The target is a MaoC family dehydratase from an unclassified Actinomadura. Its binding site combines a stretch of strand, from Thr104 to Leu113, with a helical surface that includes Phe37, Ser83, Val87 and Leu91. All structures and outcomes here are model predictions, not experimental results.

Target sequence: MTVYETQTGRYYEDFAVGDVFRNPYGRTVGETDNALFSLLNTDANPGDPGAGPAGPVGSAGPAGPVGPVGPVGPPDGKVVVNSGLTVALVLHHSLIDIGRDALTNLGWDQLRLTHPVFVGDTLYAESQITDMYDSASRSDAGIITARTRGLNQDGDEVVSWTRTVMLHKRRTRQRRTHRR

Starting 70-residue minibinder: MKKKKIIIIIKIEYEEIDGKLYLTVNMRVPKNSPDKRSFFKALYLLFKVINLFRKNKKIKKKTFRFEFDV

This is the structural model for those sequences.
Amino acid sequence: MTVYETQTGRYYEDFAVGDVFRNPYGRTVGETDNALFSLLNTDANPGDPGAGPAGPVGSAGPAGPVGPVGPVGPPDGKVVVNSGLTVALVLHHSLIDIGRDALTNLGWDQLRLTHPVFVGDTLYAESQITDMYDSASRSDAGIITARTRGLNQDGDEVVSWTRTVMLHKRRTRQRRTHRR
Amino acid sequence: MKKKKIIIIIKIEYEEIDGKLYLTVNMRVPKNSPDKRSFFKALYLLFKVINLFRKNKKIKKKTFRFEFDV
Repeated sequence: MTVYETQTGRYYEDFAVGDVFRNPYGRTVGETDNALFSLLNTDANPGDPGAGPAGPVGSAGPAGPVGPVGPVGPPDGKVVVNSGLTVALVLHHSLIDIGRDALTNLGWDQLRLTHPVFVGDTLYAESQITDMYDSASRSDAGIITARTRGLNQDGDEVVSWTRTVMLHKRRTRQRRTHRR
Repeated sequence: MKKKKIIIIIKIEYEEIDGKLYLTVNMRVPKNSPDKRSFFKALYLLFKVINLFRKNKKIKKKTFRFEFDV
């Protein structure tokens, strides 16, 4: 079988320490994305509303009023995005560059949330290769360490981490090992 | 045959760097795990840990340990 593994992603040898990958496509965070993600990932308590008959969570839906229910609008007019959604979006974009076809993920280190993200922000991912070495456990694999940054539309770093992944080396065909 | 256990350790703290306060998370996933689903479990746990940590504003750092059968 000789089909086209070059279409599925990058092999270990396709990287070099210092390489920088920037995803040119951003993802704008919508109000619905943030509301849904927050409801699924919190212990929703319908009786903990902040202060009004409408409650801050219940009043933020697309069909209802957005922002606070008080006598004046929100102090800064911005809705903070759930940090888990920020991580998920930046991670998703980074996988296009590094680790889409990873054999395994070995770890995340020093994940830092470095700037708030607001609804309406557009998030980008940038990754730089910081270390590479052969796998001690598999002769057909190498290990890459990369620092990933999530950036907003203004160039602010909103999140960063170091991720370590194991990748196939080129010329490995379906794990066919030399039978010896 | 006993199934392999996955242990995920999440250390989370507020850290001041150059006068700014950051939320810093370190997460370890077991090496040599062939199960790509452990990646998504780690992401889910990371989100839960961040939310739990922020609910208690008096805590400056905490370590969470999770075990799963694979």

Each mutant is made from, and compared with, the best design so far, called the working design. Mutations are always in the binder.

Binder Asn32 sits in a loop with no steady target contact. Should N32T be avoided?

Prediction: Not necessarily; it is neutral, and the working design stays. Threonine finds no lasting partner either, which probably explains the tolerance.

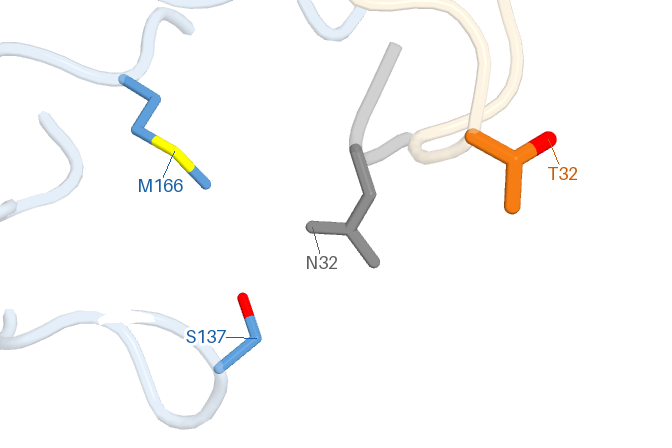
N32T near target Ser137 and Met166, with the old side chain gray, the new one orange and target residues blue. Here and below, any dashes link polar atoms that lie close in one sampled model; only those that persist from model to model count as bonds in the text.

Next to Asn32, binder Ser33 hydrogen-bonds through its backbone to target Thr104. Does N32H with S33T improve binding?

Prediction: No, the pair is roughly neutral and is not kept. The binder shifts, His32 remains unengaged, and Thr33 only grazes target Thr104, suggesting that the original bond is dispensable.

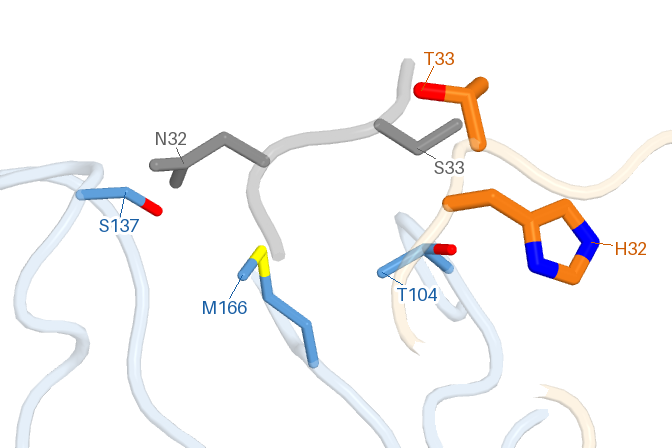
S33T and N32H with target Thr104, Ser137 and Met166.

Thr24, in the binder's second strand, rests against target Arg112 and hydrogen-bonds to it. What does T24W do to affinity?

Prediction: It reduces it, so Thr24 stays. The mutant cannot be placed reliably on the target. Tryptophan removes the hydroxyl and may be too bulky where the two chains' strands meet.

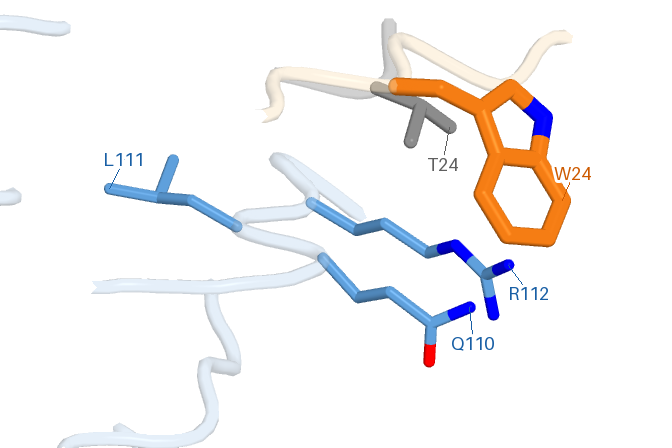
T24W laid onto the earlier design's pose, with target Gln110, Leu111 and Arg112.

Binder Leu23, in the second strand, brushes target Leu111, Arg112 and Leu113, while Ala42, in the binder's helix, brushes target Trp108. What are L23W and A42N likely to do to binding?

Prediction: Likely diminish it, and both are discarded. No dependable pose emerges. A large ring could crowd the strand, or a polar amide could suit the surroundings of target Trp108 poorly.

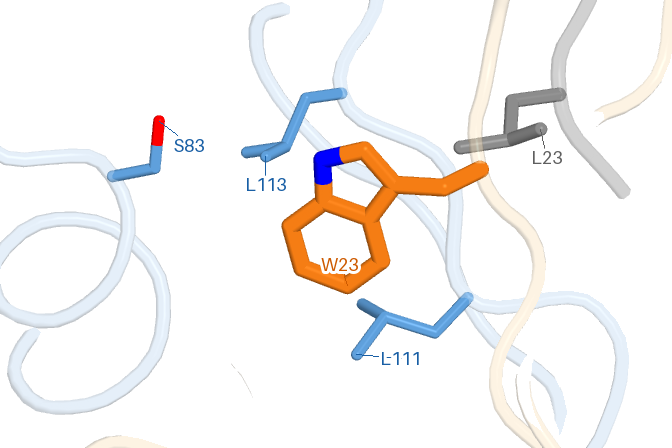
L23W with target Ser83, Leu111 and Leu113.

In the second strand, binder Tyr22 lies against target Thr114, and binder Met27 meets target Trp108 through both packing and backbone hydrogen bonding. Should Y22D with M27K be avoided?

Prediction: Yes, binding drops, and the pair is rejected. The bound arrangement is uncertain. Both mutations put charges where side chains had packed, plausibly at a cost in shedding water, but their effects cannot be separated.

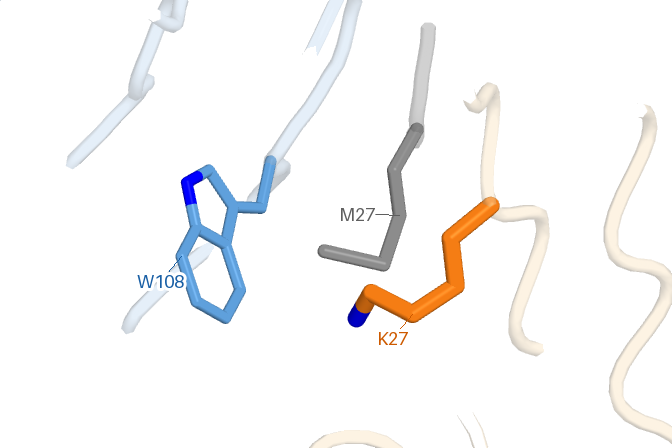
M27K with target Trp108.

Ile50, in the binder's helix, lightly touches target Leu113. Does I50S improve binding?

Prediction: No, it makes binding worse, so Ile50 stays. There is no reliable pose to inspect, but small, polar serine may remove hydrophobic bulk that supports the interface or the binder's own fold.

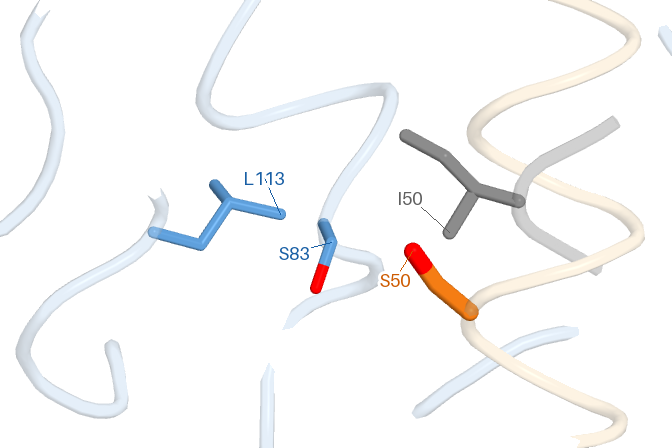
I50S with target Ser83 and Leu113.

Binder Tyr22 leans on target Thr114, and its neighbour Leu23 skims target Leu111 through Leu113. What do Y22N and L23V do to affinity?

Prediction: They reduce it and are dropped. The binder's placement is unclear. Both side chains shrink, which may leave this end of the strand underpacked, though neither can be blamed alone.

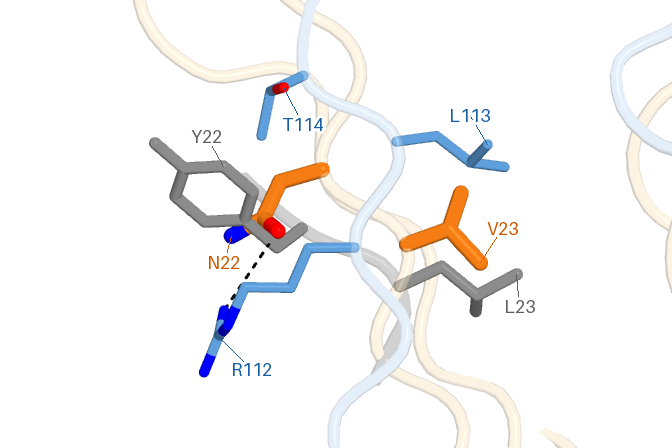
L23V and Y22N with target Arg112, Leu113 and Thr114.

Along the strand from Leu23 and its light contacts, binder Arg28 forms a salt bridge with target Asp109. What are L23F and R28Q likely to do to binding?

Prediction: Likely diminish it, leaving the working design unchanged. No trustworthy complex results. Neutral glutamine cannot make the salt bridge, and phenylalanine may fit poorly; either could account for the loss.

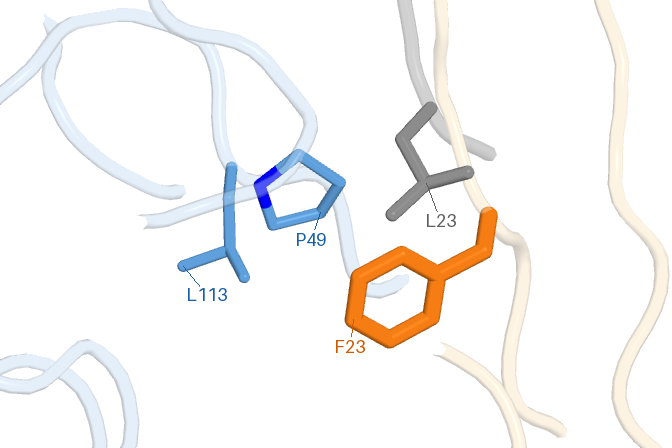
L23F with target Pro49 and Leu113.

Binder Glu13, in the first strand, has no steady target partner, and binder Arg54, in the helix, just reaches target Ser83 and Leu113. Should E13R with R54E be avoided?

Prediction: No, the pair boosts binding, and this mutant becomes the working design. Glu54 hydrogen-bonds to target Ser83, Arg13 stays unengaged, and binder Asn26 loses its bond to the backbone of target Gln110. A carboxylate suits a serine hydroxyl, a plausible source of the gain, although neither mutation is tested alone.

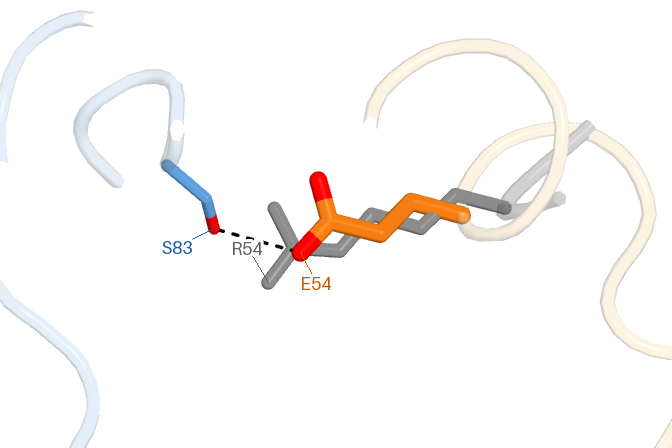
R54E with target Ser83, the old binder laid onto the new pose.

Binder Ile17, in the first strand, grazes target Arg112, while Phe39, in the binder's helix, sits against target Asn105 and Trp108. Does I17K with F39S improve binding?

Prediction: No, it is roughly neutral and is not adopted. Lys17 has no steady contact, and in a shifted pose Ser39 hydrogen-bonds to target Thr104 and the backbone of target Asn105. Binder Val29 gains packing with target Leu106, and binder Asn51 a hydrogen bond to target Asn82. These contacts may offset the lost aromatic packing.

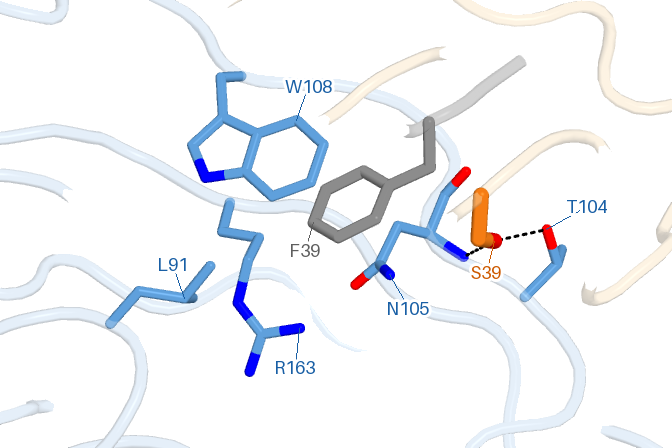
F39S with target Leu91, Thr104, Asn105, Trp108 and Arg163.

In the working design's helix, Asn51 makes only glancing contact with target Asn41, Thr42 and Asn82. What does N51D do to affinity?

Prediction: It raises it, and Asp51 is carried forward. The pose moves, yet aspartate makes the same faint contacts, so they do not explain the gain.

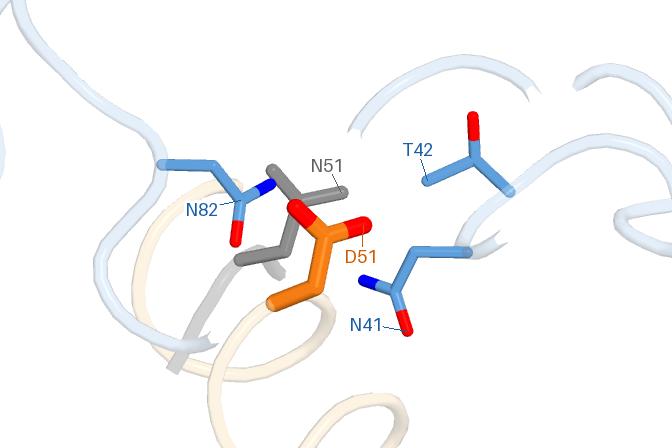
N51D with target Asn41, Thr42 and Asn82.

Binder Leu21, in the second strand, scarcely reaches target Pro71. What is L21E likely to do to binding?

Prediction: Likely enhance it, and Glu21 joins the working design. It has no steady target contact itself. Elsewhere, binder Val29 gains a backbone hydrogen bond with target Leu106, while binder Leu23 stops packing against target Leu113. The benefit may be indirect, through adjusted strand pairing.

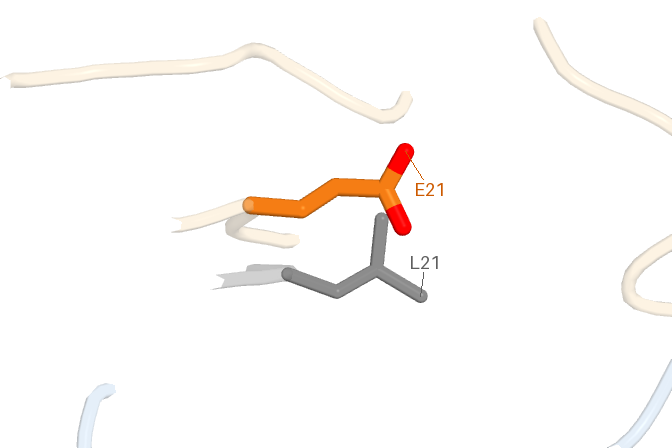
L21E, with no target residue close enough to be drawn.

Binder Ile17 now packs against target Arg112, whereas binder Lys58, in a loop, has no lasting target contact. Should I17L with K58R be avoided?

Prediction: Not necessarily; the pair is neutral, though not kept. Leu17 preserves the packing and Arg58 stays unengaged, consistent with two conservative swaps.

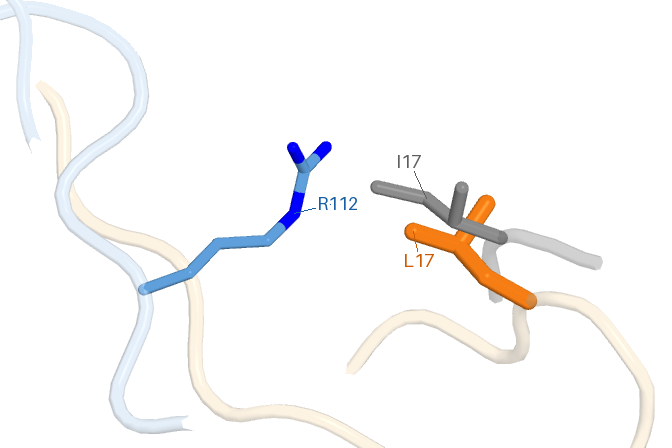
I17L with target Arg112.

Binder Pro30, in a loop, brushes target Thr104, and binder Ile50 now skims target Ser83, Val87, Leu111 and Leu113. Does P30R with I50L improve binding?

Prediction: No, it is roughly neutral, and the working design stands. Arg30 finds no steady partner, and Leu50 grazes target Gly84, Val87 and Leu113. Binder Phe39 and Leu46 gain packing with target Leu91 and Trp108 respectively, but binder Val29 loses its backbone bond. Leucine probably preserves the hydrophobic bulk that serine lacks.

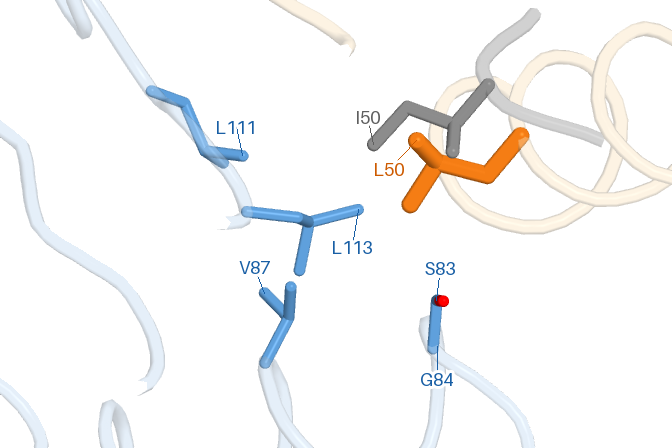
I50L with target Ser83, Gly84, Val87, Leu111 and Leu113.

In the binder's loops, Lys31 rests on target Leu106 and Asn56 has no steady target contact. What do K31Y and N56F do to affinity?

Prediction: They leave it about the same and are not retained. Tyr31 spreads across target Thr104, Leu106, Arg138 and Met166, while Phe56 stays unengaged. The broader loop contact apparently adds little, unless N56F cancels a benefit.

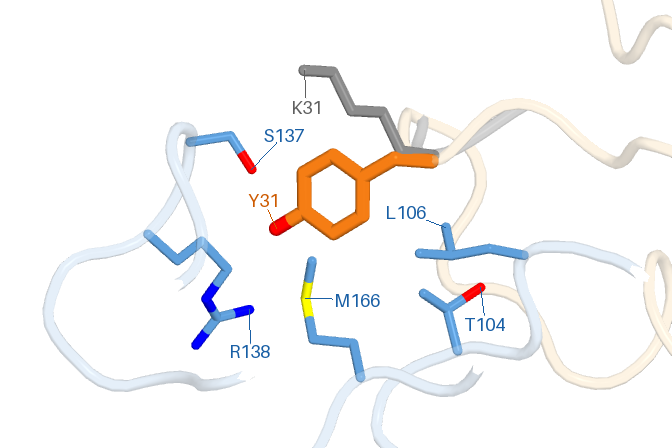
K31Y with target Thr104, Leu106, Ser137, Arg138 and Met166.

Binder Asn26, in the second strand, now packs against and hydrogen-bonds to target Asp109. Val29, in the following loop, pairs its backbone with target Leu106. What are N26D and V29F likely to do to binding?

Prediction: Likely enhance it, and both are kept. Asp26 hydrogen-bonds to the backbone of target Gln110, despite lying near the like charge of target Asp109. Phe29 gives up the backbone bond and only brushes target Asn105 and Leu106. Binder Ser33 and Leu46 gain packing with target Thr104 and Trp108 respectively. These gains may outweigh the costs, but credit belongs to the pair.

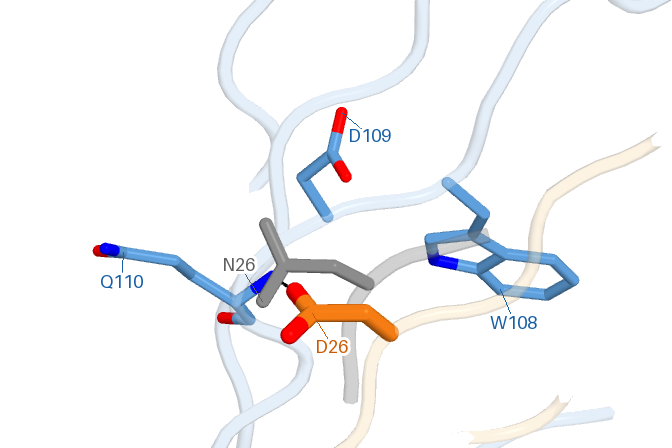
N26D with target Trp108, Asp109 and Gln110.

The best design overall carries E13R, L21E, N26D, V29F, N51D and R54E. It is predicted to be far better than the start, with a confidently modelled interface.

Final sequence: MKKKKIIIIIKIRYEEIDGKEYLTVDMRFPKNSPDKRSFFKALYLLFKVIDLFEKNKKIKKKTFRFEFDV

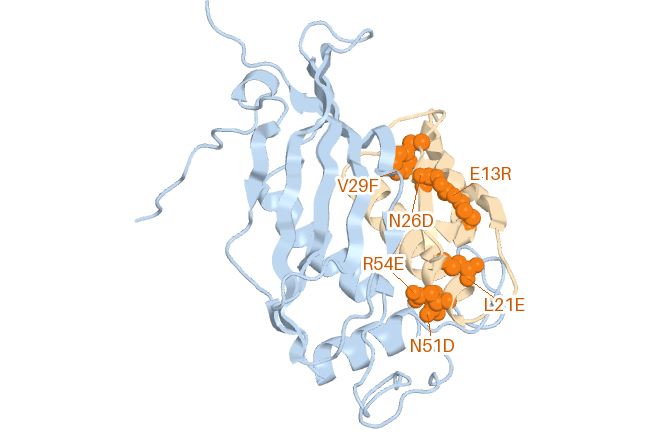
The final complex, with the target pale blue, the binder pale orange and side chains that differ from the start as orange spheres.

For this target, the predictions favor a binder strand that pairs with the target's, here through the backbones of binder Leu23, Val25 and Met27 and target Trp108, Gln110, Leu111 and Leu113. Salt bridges flank this pairing, from binder Glu15 to target Arg112 and from binder Arg28 to target Asp109. Target Arg112 also meets the binder's small, polar Thr24, its aromatic Tyr22 and an aliphatic side chain at position 17.

The favored binder helix offers hydrophobic Phe39, Leu43 and Leu46 to target Trp108, and Phe47 to target Phe37, Gly84, Val87 and Ala88. It keeps isoleucine or leucine at 50, with aspartate at 51 and a hydrogen-bond acceptor at 54 for target Ser83. Glutamate is also favored at strand position 21, while the binder loop from 30 to 33 tolerates change.

The predictions argue against tryptophan at binder position 24 and serine at 50. With less certainty, because the mutations come in pairs, they also discourage resizing Leu23, making Tyr22 small and polar, charging Met27, placing asparagine at 42 or giving up the Arg28 salt bridge.